# A nanobody against an Acetobacter ABM domain-containing protein

A lone methionine sits on a helix at one end of this binding site, its flexible, sulfur-bearing side chain surrounded by other nonpolar residues. It belongs to an ABM domain-containing protein from Acetobacter, the target of the nanobody (VHH) studied here. All structures and outcomes are computed predictions of the interface, and no experiment supports them.

Target sequence, possibly one domain of the protein: MSEEITVVAFVKAKPGAEQQVADAMKGCVAPTRQEAGNLSYVPQKDQDDPQTFVFVERWVSRQSLNEHMETPHFKAMIASVQDLLDAPVTVHVLKPLAGV

Starting nanobody: QVQLVESGGGLVQAGGSLRLSCAVSGRTSSVYAVGWFRQAPGKEREFVAGITWKGGSTYVADSAKGRFTISRDNAKNSVYLQMDSLKPEDTALYYCAAVAIRLGNLEETFRLIDYWGQGTQVTVSS

Computed backbone of the complex, before any changes:
Amino acid sequence: MSEEITVVAFVKAKPGAEQQVADAMKGCVAPTRQEAGNLSYVPQKDQDDPQTFVFVERWVSRQSLNEHMETPHFKAMIASVQDLLDAPVTVHVLKPLAGV
Amino acid sequence: QVQLVESGGGLVQAGGSLRLSCAVSGRTSSVYAVGWFRQAPGKEREFVAGITWKGGSTYVADSAKGRFTISRDNAKNSVYLQMDSLKPEDTALYYCAAVAIRLGNLEETFRLIDYWGQGTQVTVSS
Repeated sequence: MSEEITVVAFVKAKPGAEQQVADAMKGCVAPTRQEAGNLSYVPQKDQDDPQTFVFVERWVSRQSLNEHMETPHFKAMIASVQDLLDAPVTVHVLKPLAGV
Repeated sequence: QVQLVESGGGLVQAGGSLRLSCAVSGRTSSVYAVGWFRQAPGKEREFVAGITWKGGSTYVADSAKGRFTISRDNAKNSVYLQMDSLKPEDTALYYCAAVAIRLGNLEETFRLIDYWGQGTQVTVSS
């Protein structure tokens, strides 16, 4: 279990594209949760900034995240939002700080 | 939709130089980085160099370090690969590539390519 990771991915929609981005992110949920390496996968919206969405994810390993990014459902979600974003998607791959 | 159009390939003698250009057009607000790959006949495609679209941070693969320089011109939405001291083993089809996802360092980021160009041929004669 020392290989488990938390992932936070920031997605910033263009003004007016927020619902389309949200729908695309939601469409990726079910197939992602069927992946053997996925422990949780939750798209969320920022309560103060309507343009900001965040995936909060847990994976069994970095390798399982790498495999996820090669899946057709991930690629399809990215392709569907490419013209709707105000910034590149930023992915942070995280582990707890020591001693917490 | 992001489009990548390469130019500047051609035939050059060993020891010579070429400058490749990649024109980036379309809806580029989601582009994080642009880079170059190459594929020699019978070989797998390999990463050559990359540059972040806004920050200008660069990475050059070991096989090209010291001989190739990557740069960008924000006003022209273009990325350049300056290739100096060319060798016959540099002969390959060179592709421009763009990524929409920042993941780790620049080399790791280029594991997931969102857009590819058509390629431009570089041939280095001995």

Numbering is sequential along each chain and follows no antibody scheme.

The methionine is the target's Met69. With the helical Phe74 and Ile78 and the strand residues Val89, Val91 and Val93, it forms a hydrophobic surface. The nanobody's CDR3 covers this surface and pairs its backbone with the strand. CDR1 meets a more polar region, formed by the target's Lys14 and the stretch from Gln82 to Pro88. Each variant is made from the best design so far and compared with it.

## 1. p.Leu103Trp

Leu103, in CDR3, rests against the target's Met69 and Val91. Replacing it with tryptophan is predicted to be damaging. The variant has no reliably modelled binding position, so its contacts are unknown. Tryptophan is hydrophobic, but its rigid double ring may be too large for the space leucine fills.

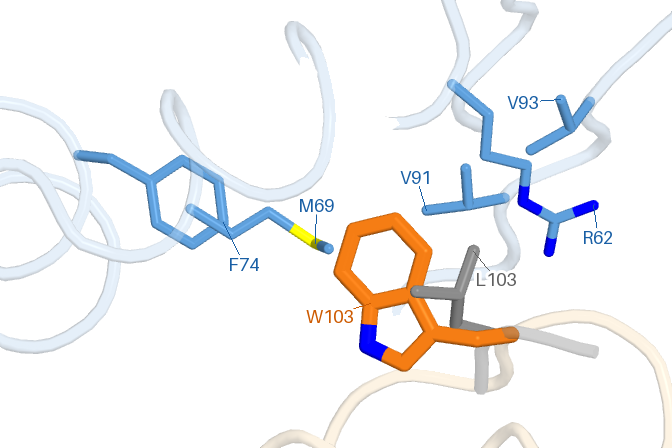
The p.Leu103Trp substitution near target Arg62, Met69, Phe74, Val91 and Val93, with the old side chain gray, the new one orange and target residues blue. Dashes in these pictures mark polar contacts in a single prediction; the discussion ignores those that don't recur across predictions.

## 2. p.Leu103Arg

The same leucine, between the target's Met69 and Val91, now becomes arginine. The predicted effect is severely damaging, and the nanobody cannot be placed with confidence. A likely reason is that a long, charged side chain is poorly accommodated among nonpolar neighbours, and the target's nearby Arg62 could add repulsion.

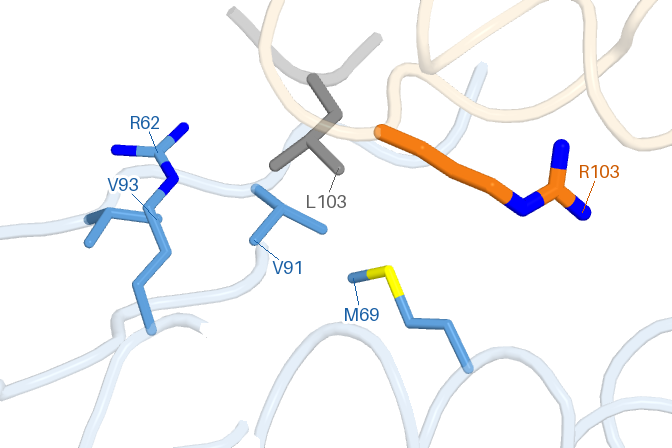
The p.Leu103Arg substitution with target Arg62, Met69, Val91 and Val93.

## 3. p.Ser30Thr and p.Ala100Pro

Ser30, in CDR1, hydrogen-bonds to the backbone of the target's Gln82 and touches Leu85. Ala100, in CDR3, pairs its backbone with the target's Val89. Exchanging them for threonine and proline is predicted to be damaging, and leaves the binding mode uncertain. Proline lacks an amide hydrogen and restricts the backbone, which could disturb strand pairing, but threonine's extra methyl group may share the blame.

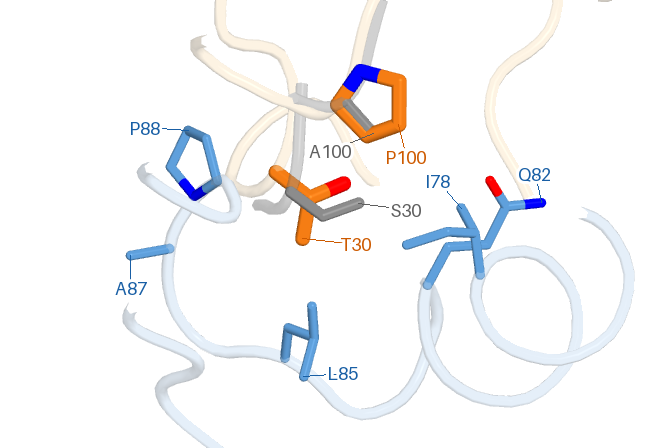
The p.Ser30Thr and p.Ala100Pro substitutions with target Ile78, Gln82, Leu85, Ala87 and Pro88.

## 4. p.Arg27Ser

Arg27, in CDR1, lies against the target's Asp83, with its positive charge near that of Lys14. Serine here is predicted to be advantageous. It keeps the contact with Asp83, while the nanobody's Ile101 newly reaches the target's Met69. Relief of the repulsion with Lys14 probably accounts for the gain. This variant becomes the best design so far.

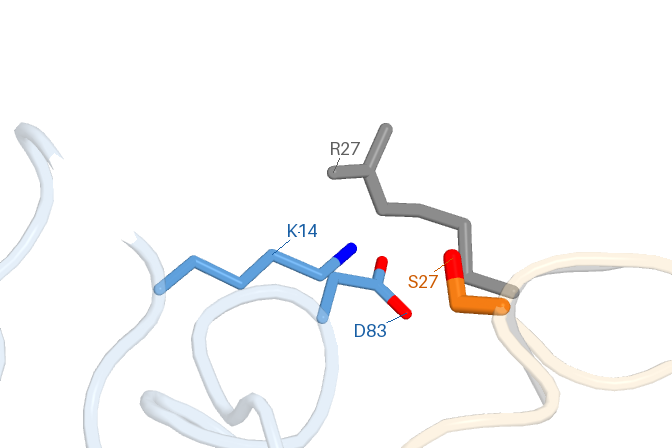
The p.Arg27Ser substitution with target Lys14 and Asp83.

## 5. p.Ser29Arg

Ser29, in CDR1, hydrogen-bonds to the backbone of the target's Leu85 and touches Asp86. An arginine in its place is predicted to be tolerated, without gain. It forms a salt bridge with Asp86, but the bond to Leu85 disappears, as does that between the nanobody's Ser30 and the target's Gln82 backbone. These changes may cancel out, and Ser29 stays.

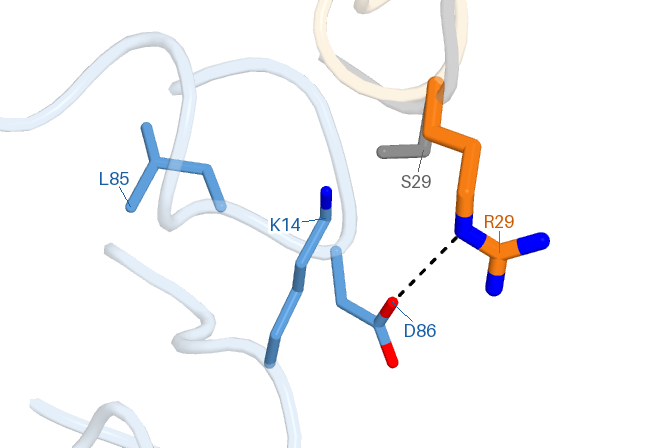
The p.Ser29Arg substitution with target Lys14, Leu85 and Asp86.

## 6. p.Ser27Thr

The recently introduced Ser27, which touches the target's Asp83, becomes threonine. In the prediction this is tolerated and makes little difference. Threonine keeps the contact and adds a hydrogen bond to Asp83, perhaps worth little where water competes for the same groups. Either small, neutral side chain seems to serve, and serine is retained.

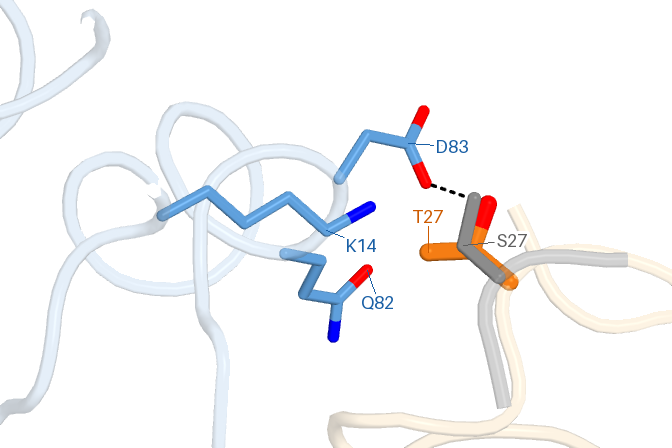
The p.Ser27Thr substitution with target Lys14, Gln82 and Asp83.

## 7. p.Arg102Leu and p.Leu103Tyr

Arg102, in CDR3, pairs its backbone with the target's Val89 and Val91 and lies against Thr90, while Leu103 touches Met69 and Val91. Leucine at 102 together with tyrosine at 103 is predicted to be highly damaging. No dependable arrangement of the complex emerges. Tyrosine may be too bulky, as tryptophan seemed to be, although the loss of arginine could also matter.

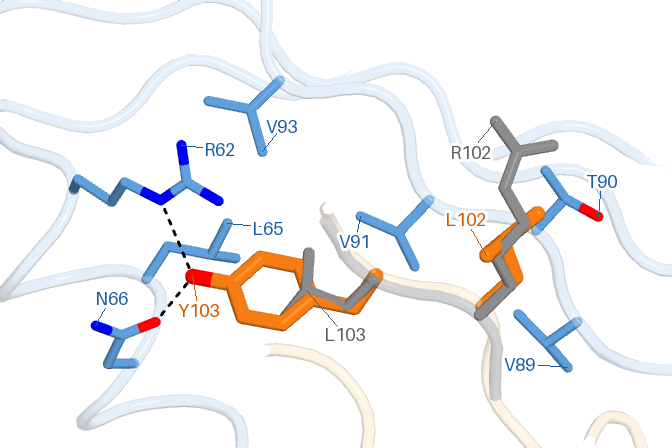
The p.Arg102Leu and p.Leu103Tyr substitutions with target Arg62, Leu65, Asn66, Val89, Thr90, Val91 and Val93.

## 8. p.Tyr32Arg

Tyr32, in CDR1, leans on the target's Pro88. Substituting arginine is predicted to be severely damaging, and the nanobody's placement becomes uncertain. Aromatic rings stack well against proline, and a flexible, charged chain is probably a poor replacement for that flat surface.

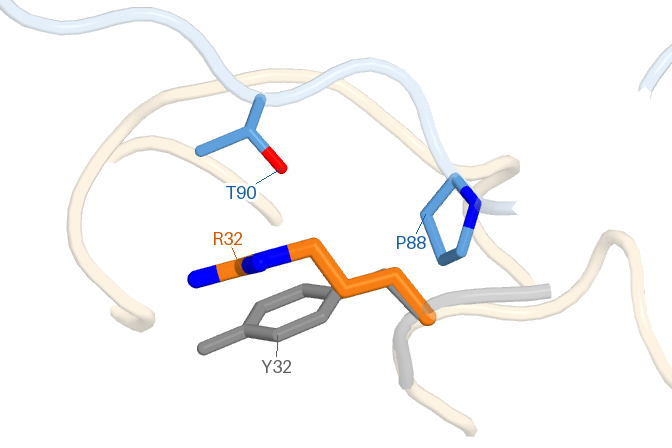
The p.Tyr32Arg variant superimposed on the earlier design's pose, with target Pro88 and Thr90.

## 9. p.Arg102Tyr and p.Asp114Ser

Arg102 runs along the target's strand at Val89, Thr90 and Val91, and Asp114, also in CDR3, hydrogen-bonds to the target's Gln82. With tyrosine and serine in their places, the predicted result is strongly damaging.

Tyr102 nevertheless preserves the strand contacts, and Ser114 bonds to Gln82 through its backbone. The nanobody's Ser27 and Tyr115 gain hydrogen bonds to the target's Lys14 and Asp83, respectively. However, its Glu108 loses a salt bridge to the target's Arg62, Ile101 leaves Met69, and Tyr115 loses its bond to Gln82. These losses may contribute, but cannot be assigned to either substitution.

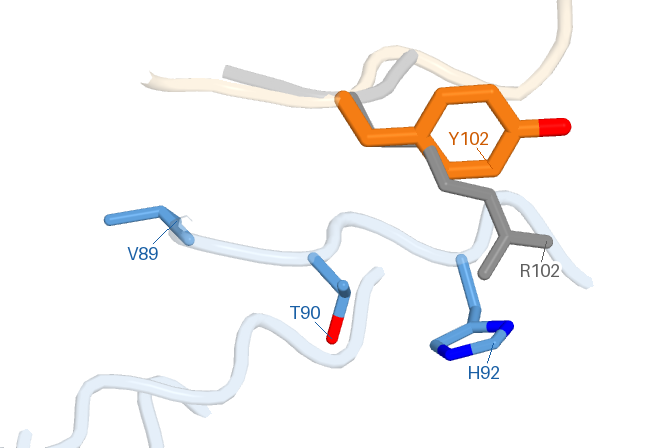
The p.Arg102Tyr substitution with target Val89, Thr90 and His92.

## 10. p.Ser30Lys and p.Tyr32Leu

In CDR1, Ser30 bonds to the backbone of the target's Gln82 and Tyr32 covers Pro88. Introducing lysine and leucine, respectively, is predicted to be very damaging. The model finds no convincing way to seat this variant. It gives up both a short hydrogen-bonding side chain and the ring against proline, and either loss could be responsible.

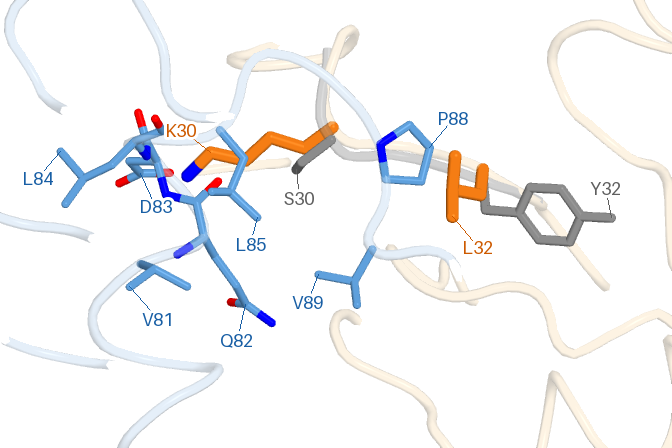
The p.Ser30Lys and p.Tyr32Leu variant superimposed on the earlier design's pose, with target Val81, Gln82, Asp83, Leu84, Leu85, Pro88 and Val89.

## 11. p.Ser29Asn

Asparagine replaces Ser29, which bonds to the backbone of the target's Leu85 and touches Asp86. The substitution is predicted to be tolerated. Asn29 only grazes the target's Lys14 and the loop from Leu85 to Pro88, and the nanobody's Ile101 loses contact with Met69. Since neither asparagine nor arginine changes the outcome, the serine's hydrogen bond appears dispensable. The best design so far is unchanged.

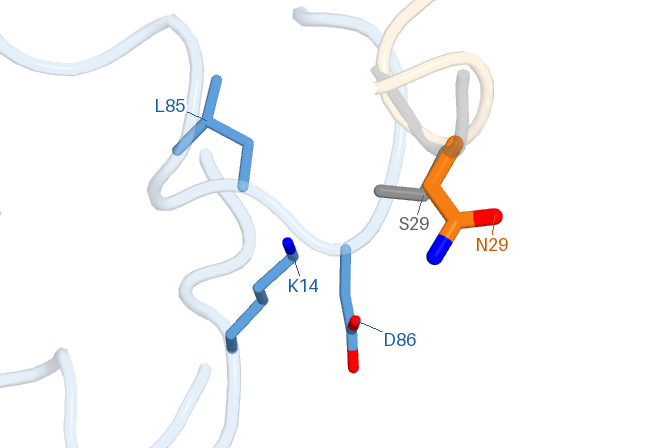
The p.Ser29Asn substitution with target Lys14, Leu85 and Asp86.

## 12. p.Ala100Gly and p.Asp114Ser

Ala100 pairs with the backbone of the target's Val89, and Asp114 hydrogen-bonds to Gln82. Glycine at 100 combined with serine at 114 is predicted to be advantageous, and both are carried forward.

Gly100 maintains the pairing, while Ser114 just brushes Gln82. The nanobody's Ser27 gains a hydrogen bond to the target's Lys14, Ser30 settles against Leu85, and Arg102 adds a bond to the Val91 backbone. Ile101 loses its contact with Met69, and Tyr115 its bond to Gln82. Glycine may let the loop sit more comfortably, but neither substitution is tested alone. Ser114 also appears in variant 9, which suggests, without proving, that replacing Arg102 causes the damage there.

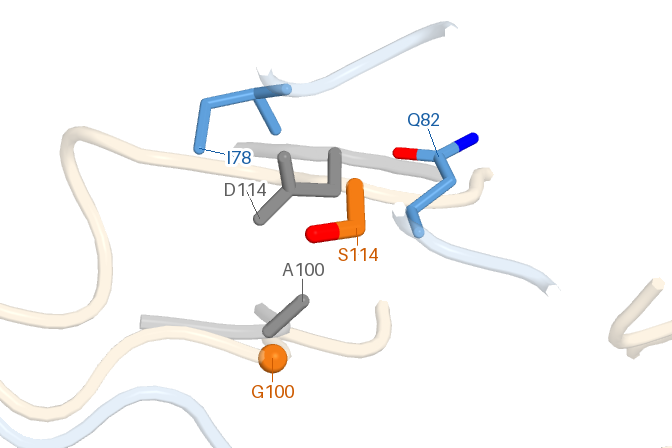
The p.Ala100Gly and p.Asp114Ser substitutions with target Ile78 and Gln82.

## 13. p.Leu112Val and p.Ser114Ala

Leu112, in CDR3, rests on the target's Met69, and Ser114 makes only glancing contact with Gln82. Trimming them to valine and alanine is predicted to be tolerated, with no net benefit. Val112 scarcely reaches the target's Met69 and Phe74, Ala114 bonds to Gln82 through its backbone, and the nanobody's Arg102 loses a hydrogen bond to the target's His92. Neither old side chain seems essential, though opposing effects could be hidden. The pair is not kept.

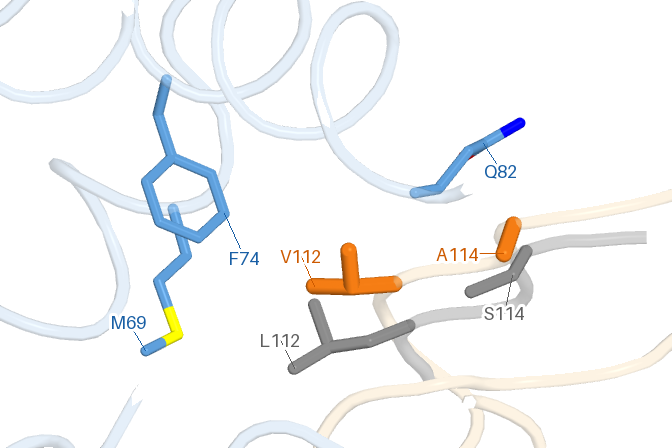
The p.Leu112Val and p.Ser114Ala substitutions with target Met69, Phe74 and Gln82.

## 14. p.Leu103Ile

Leu103, still against the target's Met69 and Val91, is exchanged for its isomer isoleucine. The prediction is that this is advantageous. Ile103 keeps those contacts and also reaches Val93, although the nanobody's Arg102 loses its bond to the target's His92. Branching closer to the backbone probably fits this surface better without added bulk or charge, and it also suits an extended strand. This is now the best design so far.

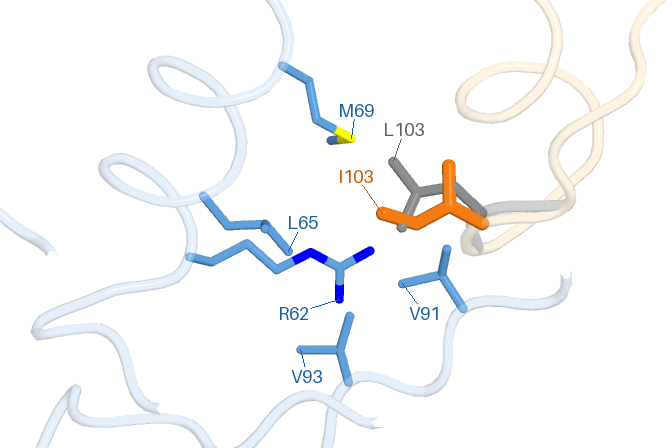
The p.Leu103Ile substitution with target Arg62, Leu65, Met69, Val91 and Val93.

## 15. p.Ser29Arg

Ser29 still bonds to the backbone of the target's Leu85 and touches Asp86 when arginine is tried in this newer background. Once again the substitution is predicted to be tolerated. Arg29 lies against Asp86 and forms a salt bridge with it, giving up the bond to Leu85. The trade appears even, and serine remains.

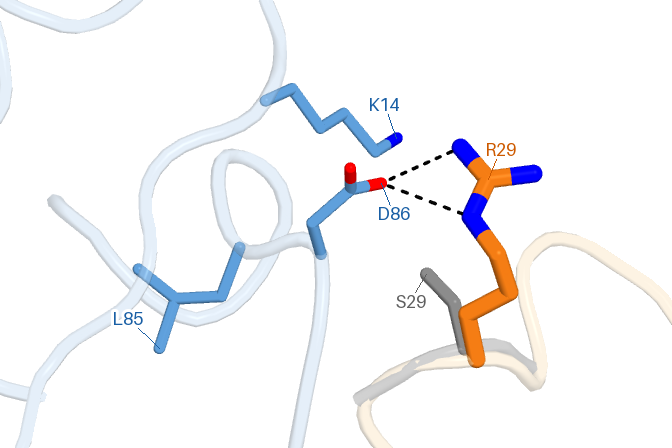
The p.Ser29Arg substitution in the newer background, with target Lys14, Leu85 and Asp86.

## 16. p.Ser27Arg and p.Phe110Met

Ser27 now hydrogen-bonds to the target's Lys14, whereas Phe110, in CDR3, has no lasting contact with the target. Restoring arginine at 27 and placing methionine at 110 is predicted to be damaging, so neither is kept.

Arg27 gains a salt bridge with the target's Asp86 and a bond to the Leu85 backbone, but again brings a positive charge near Lys14. The nanobody's Ser29 loses touch with Asp86, and Met110 makes no consistent target contact. Renewed repulsion would agree with variant 4, although an effect of methionine on the loop cannot be excluded.

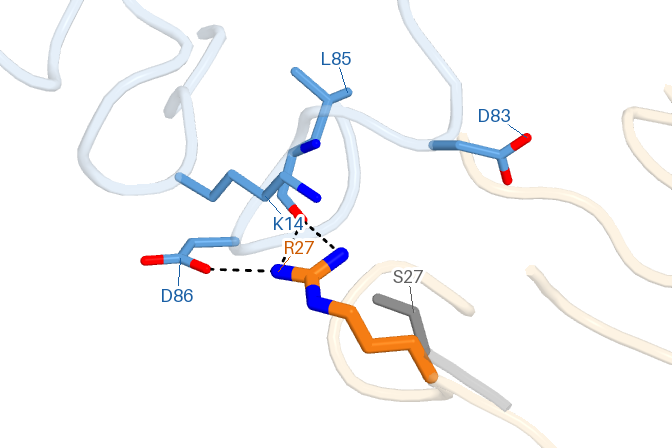
The p.Ser27Arg substitution with target Lys14, Asp83, Leu85 and Asp86.

## The resulting design

The best design overall is variant 14, which carries p.Arg27Ser, p.Ala100Gly, p.Leu103Ile and p.Asp114Ser. Its interface is modelled with confidence and is predicted to be far better than that of the starting nanobody.

Final nanobody: QVQLVESGGGLVQAGGSLRLSCAVSGSTSSVYAVGWFRQAPGKEREFVAGITWKGGSTYVADSAKGRFTISRDNAKNSVYLQMDSLKPEDTALYYCAAVGIRIGNLEETFRLISYWGQGTQVTVSS

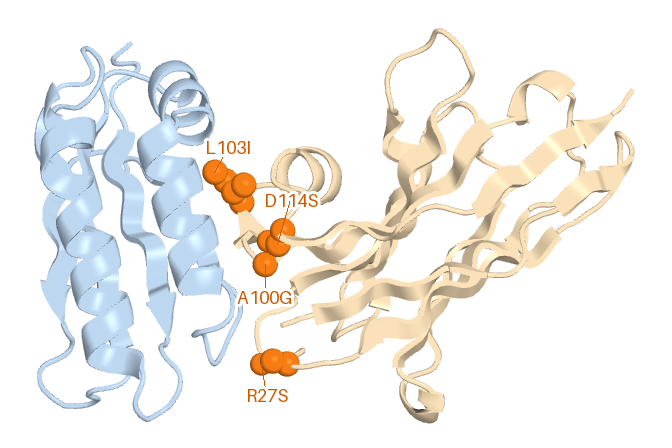
The whole final complex, with the target pale blue, the nanobody pale orange and the side chains that differ from the start shown as orange spheres.

## What the target asks of a binder

The predictions favor a CDR3 whose backbone pairs with the target's Val89 and Val91 through binder positions 100 and 102, with aliphatic side chains covering the adjacent hydrophobic surface. The binder's Ile101 meets Phe74, Ile78 and Val89, and isoleucine at 103 is the best residue tried against Met69, Val91 and Val93. Glycine at 100 and serine at 114 are favored as a pair. Arg102 is worth keeping, since both variants lacking it fare badly, though each has a second substitution. The binder's Glu108 and Tyr115 flank this core, pairing with the target's Arg62 and with Gln82 and Asp83, respectively.

In CDR1, the predictions favor a small, neutral hydroxyl side chain at 27, near the target's Lys14, and tyrosine at 32 against Pro88. Serine at 30 is the safest choice, although it is never replaced alone. Position 29 accepts varied polar residues, and 112 and 114 tolerate being trimmed together.

The features to avoid are large rings or arginine at 103, positive charge beside the target's Lys14, loss of the ring at 32 and, probably, proline in the paired strand. An added salt bridge or hydrogen bond at the rim does not by itself improve predicted binding.